# Mutating a nanobody against a Caulobacter protein

The target is a halobacterial output domain-containing protein from an unclassified Caulobacter.

Target sequence, possibly a single domain: MTIKTIVARAELETPPLTAGNLLRRLAGRPLKTRPTLHEAEAVVRHNAGPEPRLTLSVEGFTVVVDTPAVDGCDCEVLDVNLKSSTPR

Starting nanobody, numbered sequentially along the chain: QVQLQESGGGLVQAGGSLRLSCAASGNTFRIINSGWYRQAPGKEREFVASISRGGNTYYADSVKGRFTISRDNAKNTVYLQMNSLKPEDTAVYYCAVFAYVGDSSRTLKRYWGQGTQVTVSS

Structure prediction before any mutation:
């Protein structure tokens, strides 16, 4: 059993939380997005199997952190922190 | 799905206190991290405070010593105690969580509340 800190970084088209996008969501229209750098840091208990890794994506207004416990990874996510910044 | 409901916002004079609450509800979810963010008019949303499943807390420098995050796991509720409020704390405060939802243990999603207005008058 090992406690590990793993980090993933991705630049993703991310809809900002604006009045315009909220109205678009209510109307069922596509959201406007802008490139946004996301960095997720997770604390993981790795008991057995392949090394855990993080994959980042965006669903609606939310950042999704996929921690595929690849087949055979005995892993548990204990904490996650996310930083996001908009490039110029 | 996780639904977040904030409450406790309002108008307060500088130096005053408010306590925000964020109650999580929904089917089959487990929260890994809970936090508070804020967005002032004309500014981008900024991190305020978070609390991990293990109880570790994190604060933005601008609120350290004045704000305290805590939670009640039995109620799936996270709190933000705001003391010594300043006019620059005026913002819409949003609750956010990272949670597993449904039968999938592989995917954490961030869920946002609708926000609650905090206005601090001088």
């Amino acid at each position: 059993m090992t406690i590990k800190t793993i980090v993933a970084r991705a630049e993703l088209e991310t809809p900002p939380l604006t009045a315009g996008n909220l109205l678009r969501r209510l109307a069922g229209r596509p959201l406007k997005t802008r490139p946004t750098l996301h960095e997720a840091e997770a604390v993981v208990r790795h008991n057995a199997g392949p090394e855990p890794r993080l994959t980042l994506s965006v669903e609606g207004f939310t950042v999704v952190v996929d921690t595929p416990a690849v087949d055979g990874c005995d892993c548990e996510v204990l904490d996650v922190n996310l930083k996001s910044s908009t490039p110029r | 799905q996780v639904q977040l409901q904030e409450s406790g916002g309002g108008l307060v004079q500088a130096g005053g206190s408010l306590r925000l609450s964020c109650a999580a509800s929904g089917n089959t979810f487990r929260i890994i991290n809970s936090g508070w963010y804020r967005q002032a008019p004309g500014k981008e949303r900024e991190f305020v405070a978070s609390i991990s499943r293990g109880g570790n807390t994190y604060y933005a420098d601008s609120v350290k010593g004045r704000f305290t995050i805590s939670r009640d796991n039995a109620k799936n509720t996270v709190y933000l105690q705001m003391n010594s409020l300043k006019p620059e704390d005026t913002a819409v405060y949003y609750c956010a969580v990272f949670a597993y939802v449904g039968d999938s243990s592989r995917t954490l999603k961030r869920y946002w509340g609708q926000g609650t207005q905090v206005t601090v008058s001088s």

Nothing here is measured: all structures and effects on binding are computed predictions.

## R53W + T107Y + L108I

Binder Arg53 lies against target Leu78 and forms a salt bridge with Glu76. Binder Thr107 contacts target Val64, while binder Leu108 meets target Val80 and hydrogen-bonds to Val65, backbone to backbone. Is replacing all three neutral for binding?

No, it is predicted to be detrimental, so the starting design stays. The candidate has no reliable placement on the target, leaving the cause uncertain.

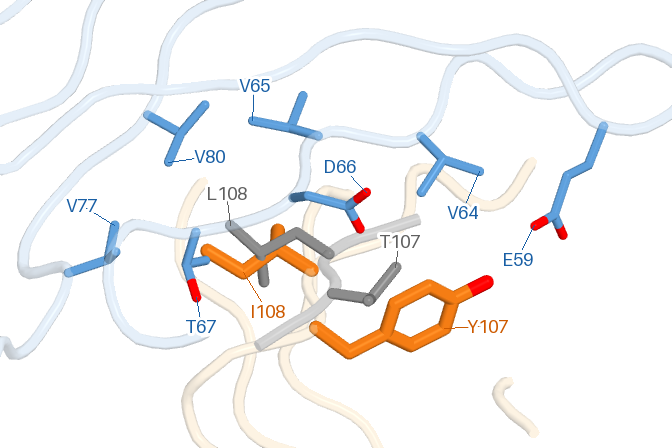
L108I and T107Y near target Val64, Val65 and Val80, with old side chains gray, new ones orange and target residues blue. In every panel, a dashed line is a polar contact in that particular model; the description keeps to bonds found in a majority of the models.

## I32V + Y58K + T107L

Binder Ile32, in CDR1, rests on target Asp79 and Val80. Tyr58, in CDR2, grazes target Asp79 and Asn81, and Thr107, in CDR3, meets target Val64. What is the expected effect?

Binding is expected to improve greatly, and this becomes the best design so far. Val32 contacts target Val77 and Asp79, Lys58 forms a salt bridge with target Glu41, and Leu107 spans target Val64 and Asp66. Binder Asn33 loses its hydrogen bond to the target Val80 backbone. Added charge pairing and a larger nonpolar surface over Val64 may outweigh that loss, though no mutation can be credited alone.

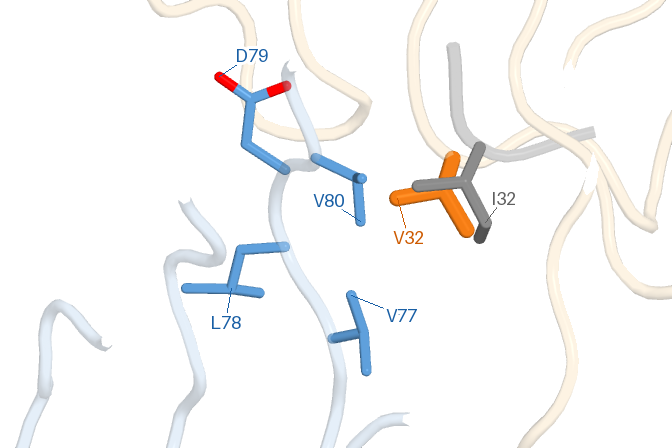
I32V beside target Val77, Asp79 and Val80.

## N33V + S52V + S105T

Binder Asn33 hydrogen-bonds to target Asp79, which binder Ser52 also contacts. Binder Ser105 skims target Thr67 and Pro68. How does the favorability of binding change?

It is predicted to fall sharply. Val52 still meets target Asp79, but Val33 only brushes Asp79 and Val80, and Thr105 just reaches Thr67. Binder Val32 also loses contact with target Asp79, and binder Arg106 its salt bridge to target Asp71. Valine's inability to replace the Asn33 hydrogen bond is a plausible cause.

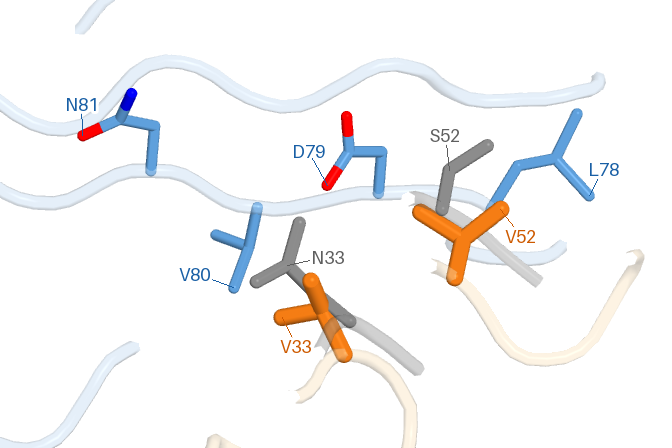
N33V and S52V around target Asp79 and Val80.

## N33S + S105N + L107I

Binder Asn33 bonds to target Asp79, Ser105 grazes target Thr67 and Pro68, and Leu107 covers target Val64 and Asp66. Is this candidate affinity-enhancing, affinity-reducing or neutral?

It is modelled as strongly affinity-reducing. Asn105 and Ile107 keep the same neighbors, and binder Lys58 gains a salt bridge to target Asp79, but Ser33 only skims Asp79 and Val80. Serine may be too short to make asparagine's hydrogen bond.

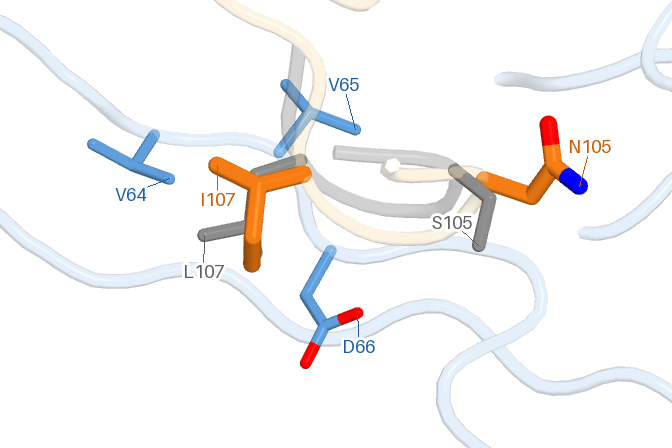
L107I and S105N with target Val64, Val65 and Asp66.

## S52Q + R53K + F98Y

Binder Ser52 meets target Asp79, Arg53 now only brushes target Glu76 through Leu78, and Phe98 lies against target Val80 and Leu82. Are these mutations neutral?

No, they are predicted to be very harmful, and no dependable complex emerges. Tyrosine may push a hydroxyl into a nonpolar patch, or glutamine may crowd Asp79, but there are no contacts to test either idea.

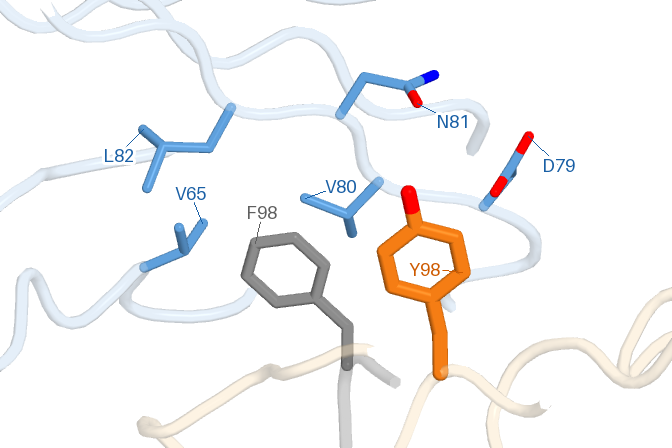
F98Y near target Val80 and Leu82.

## R53I + F98H + R106S

Binder Arg53 skims target Glu76 through Leu78, and Phe98 covers target Val80 and Leu82. Binder Arg106 lies along target Asp66, Thr67 and Ala69, with salt bridges to Asp66 and Asp71 and a backbone hydrogen bond to Thr67. What should happen to binding?

It is expected to weaken greatly. The candidate's position is unresolved. Serine cannot replace arginine's charge or reach, and histidine is more polar than phenylalanine, so both may contribute.

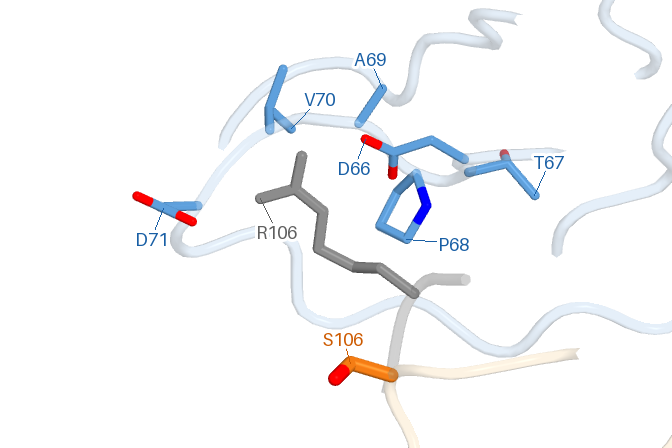
R106S laid onto the earlier design's pose, near target Asp66, Thr67 and Asp71.

## K58N + L107T + L108V

Binder Lys58 pairs with target Glu41, Leu107 rests on target Val64 and Asp66, and Leu108 shares a backbone hydrogen bond with target Val65. Does binding become more or less favorable?

It is computed to be far less favorable, with no trustworthy bound arrangement. Removing a positive charge while shortening both leucines probably costs both electrostatic attraction and nonpolar contact.

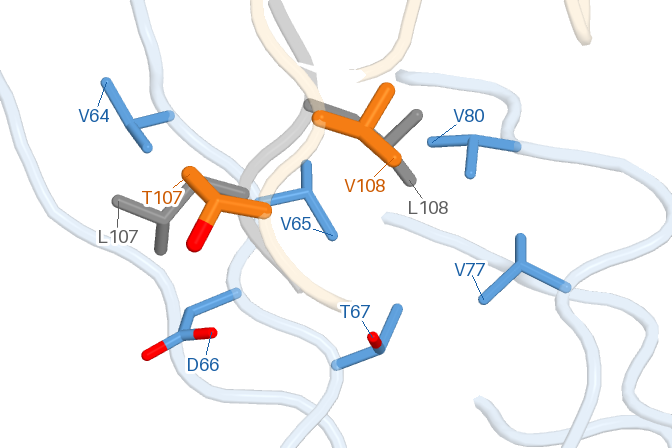
L108V and L107T along target Val64, Val65 and Asp66.

## N33Y + K58N + R106V

All three binder residues engage target acids: Asn33 bonds to Asp79, Lys58 pairs with Glu41, and Arg106 bridges Asp66 and Asp71. How would you classify the effect on affinity?

The prediction is a large reduction, and the candidate cannot be placed with confidence. A likely explanation is that two positive charges disappear opposite an acidic surface while a bulky ring replaces a compact hydrogen-bond donor.

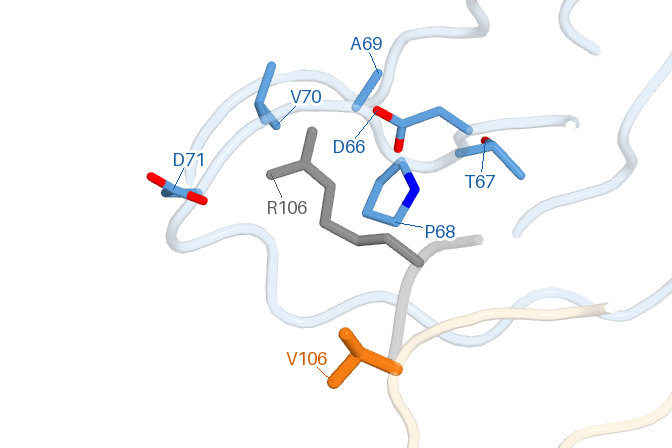
R106V laid onto the earlier design's pose, beside target Asp66 through Asp71.

## F29S + K58N + L107T

Binder Phe29 has no lasting target contact, whereas Lys58 pairs with target Glu41 and Leu107 covers target Val64 and Asp66. Is this change neutral for binding?

No, it is predicted to be strongly detrimental, and the binding geometry is uncertain. K58N and L107T have already appeared together in a poor candidate, which casts suspicion on them and says little about F29S.

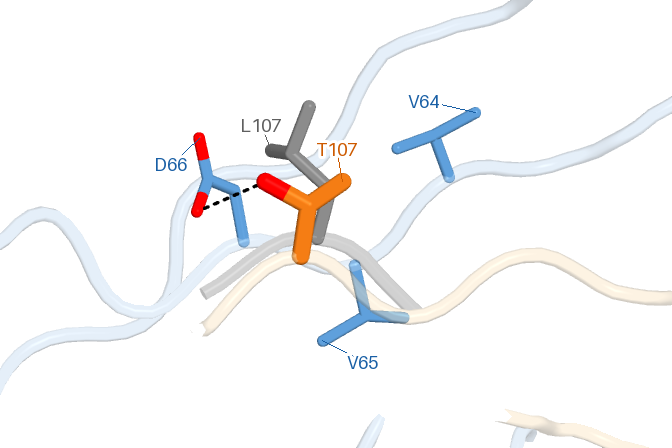
L107T beside target Val64, Val65 and Asp66.

## K58Y + S105Y + L107T

Binder Lys58, paired with target Glu41, and Leu107, over target Val64 and Asp66, return to their starting identities. Binder Ser105 lightly touches target Thr67 and Pro68. What effect do you expect?

Binding is expected to diminish greatly, and no clear docking emerges. The reversions may undo the earlier gain, although the large ring at position 105 could also interfere.

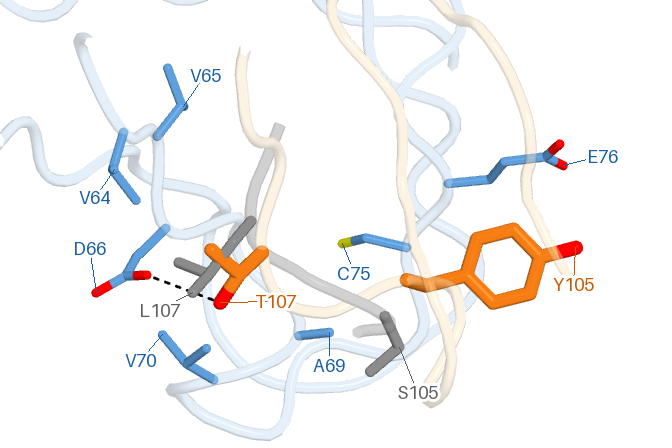
S105Y and L107T with target Val64, Asp66, Ala69 and Val70.

## S105Y + L107T + L108V

In the binder's CDR3, Ser105 grazes target Thr67 and Pro68, Leu107 contacts target Val64 and Asp66, and Leu108 bonds to the target Val65 backbone. How is the favorability of binding affected?

It drops steeply in the prediction, with no settled complex. Binder Lys58 is intact here, so changes confined to this stretch of CDR3 suffice, perhaps by spoiling its fit along the target strand.

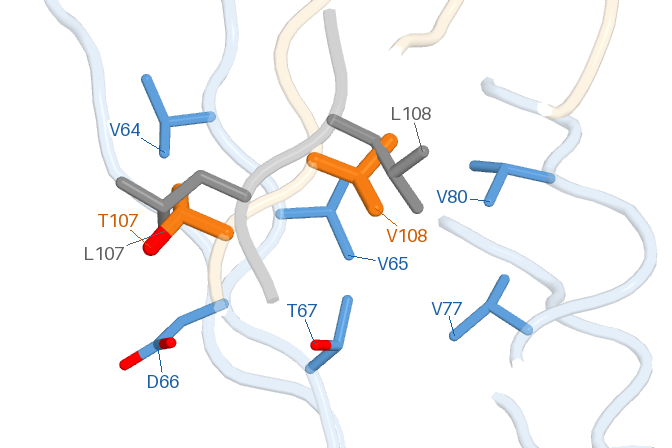
L108V and L107T near target Val64, Val65 and Val80.

## S52F + K109T + R110Y

Binder Ser52 contacts target Asp79. Binder Lys109 forms a salt bridge with target Glu59 and lies across Thr62 and Val64, while binder Arg110 leans on target Leu82 and hydrogen-bonds to its backbone. Is affinity enhanced, reduced or unchanged?

Predicted affinity is greatly reduced. Without a reliable structure the cause is open, but threonine cannot keep the salt bridge, and either new ring could crowd the interface.

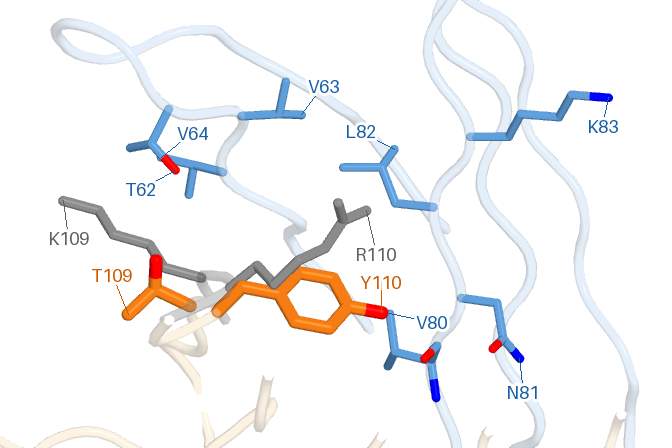
R110Y and K109T laid onto the earlier design's pose, near target Thr62, Val64 and Leu82.

## G54R + S105Y + L108V

Binder Gly54 just reaches target Leu78, Ser105 skims target Thr67 and Pro68, and Leu108 bonds to the target Val65 backbone. Is the combination neutral?

No, it is modelled as highly detrimental. The binder shifts, and neither Arg54 nor Tyr105 finds a steady partner, although Val108 keeps the backbone bond. Added bulk at two marginal sites, or a shorter side chain at 108, may unsettle the fit.

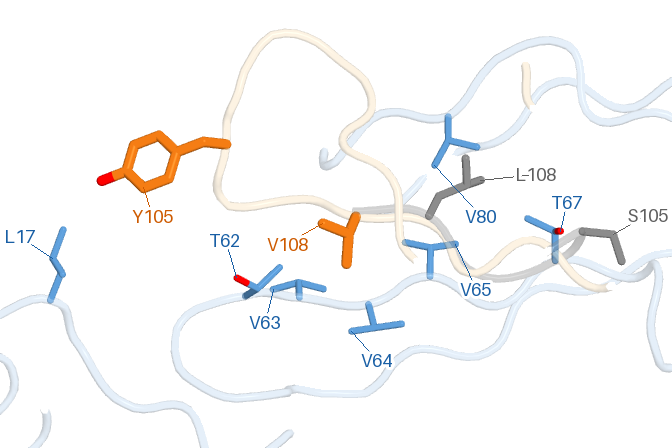
L108V and S105Y with target Val64, Val65, Thr67 and Val80.

## V32I + L107I + L108V

Binder Val32 rests on target Val77 and Asp79, Leu107 covers target Val64 and Asp66, and Leu108 bonds to the target Val65 backbone. What is the expected effect on binding?

It is expected to diminish, so the best design so far is unchanged. Ile32 adds contact with target Val80 and Val108 keeps the backbone bond, but Ile107 retains only target Asp66. Losing Val64 may matter, though Ile107 reaches it in an earlier candidate, so the loss seems to depend on the accompanying mutations.

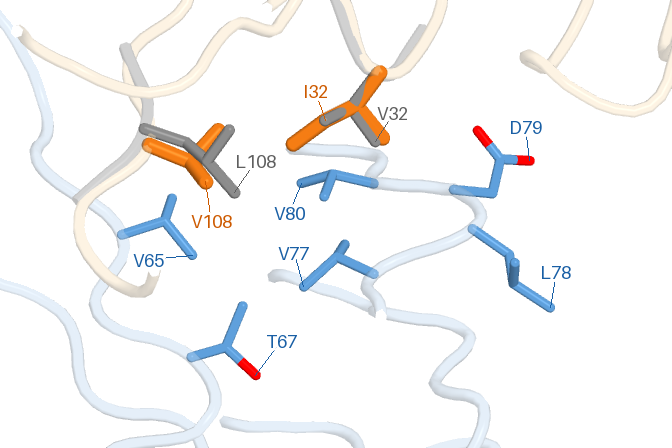
V32I and L108V near target Val65, Val77, Asp79 and Val80.

## F29S + S52V + D103S

Binder Ser52 sits against target Asp79, while binder Phe29 and Asp103 make no consistent target contact. Which way does the favorability of binding move?

It is predicted to rise, making this the best design so far. Val52 contacts Asp79, and neither new serine engages the target. Binder Asn33 regains its hydrogen bond to the target Val80 backbone, and binder Lys58 now pairs with target Asp79.

Valine may fit more snugly, and removing Asp103 may ease repulsion from the acidic target, but neither effect is isolated. S52V now looks less likely to explain the setback it shares with N33V and S105T.

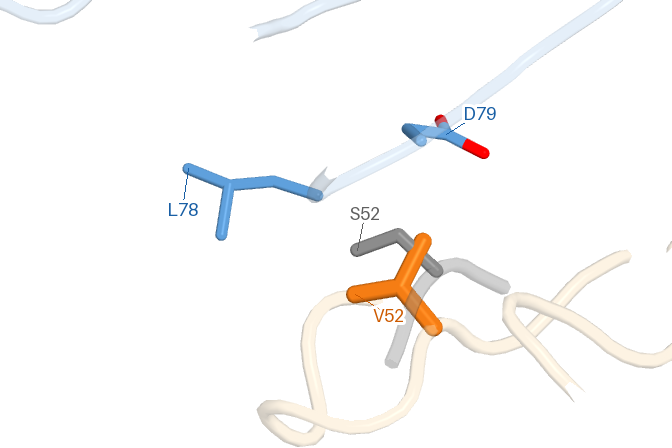
S52V beside target Leu78 and Asp79.

## K58Y + L107Q + R110E

Binder Lys58 pairs with target Asp79, Leu107 lies over target Val64 and Asp66, and Arg110 hydrogen-bonds to the target Leu82 backbone. Is this candidate affinity-enhancing, affinity-reducing or neutral?

It is predicted to be strongly affinity-reducing and is not kept. No convincing complex forms. Plausible costs include the lost salt bridge, a polar amide over Val64 and a new negative charge facing an acidic target.

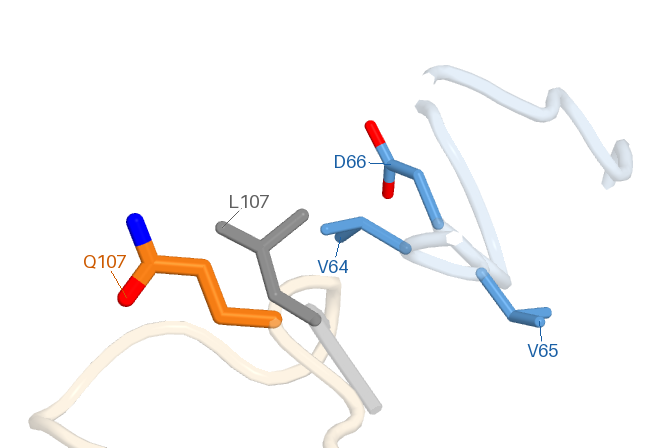
L107Q laid onto the earlier design's pose, near target Val64, Val65 and Asp66.

## What this target wants from a binder

The best design overall carries F29S + I32V + S52V + Y58K + D103S + T107L. It is predicted to bind far better than the start, with a confidently modelled interface.

Final sequence: QVQLQESGGGLVQAGGSLRLSCAASGNTSRIVNSGWYRQAPGKEREFVASIVRGGNTKYADSVKGRFTISRDNAKNTVYLQMNSLKPEDTAVYYCAVFAYVGSSSRLLKRYWGQGTQVTVSS

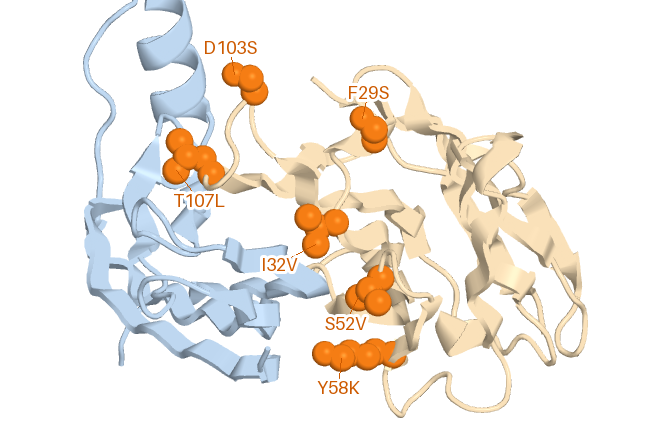
The whole final complex, with the target pale blue, the binder pale orange and side chains that differ from the start as orange spheres.

The predictions favor a CDR3 that runs along the target strand, with binder Arg106 and Leu108 making backbone hydrogen bonds to target Thr67 and Val65. Long, positive side chains flank this stretch: Arg106 pairs with target Asp66 and Asp71, and Lys109 with target Glu59. Between them leucines are favored, Leu107 over target Val64 and Leu108 against target Val80. Binder Phe98 covers target Val80 and Leu82 with a nonpolar ring, and binder Arg110 bonds to the Leu82 backbone.

Around target Asp79, the predictions favor compact valines at binder positions 32 and 52, a hydrogen-bonding asparagine at 33 and a positive lysine at 58.

They disfavor candidates that replace Asn33, Phe98 or either leucine, remove the interface's positive charges, or add bulk at binder positions 52 or 105. Because every mutation is tried alongside others, these preferences remain inferences from combinations.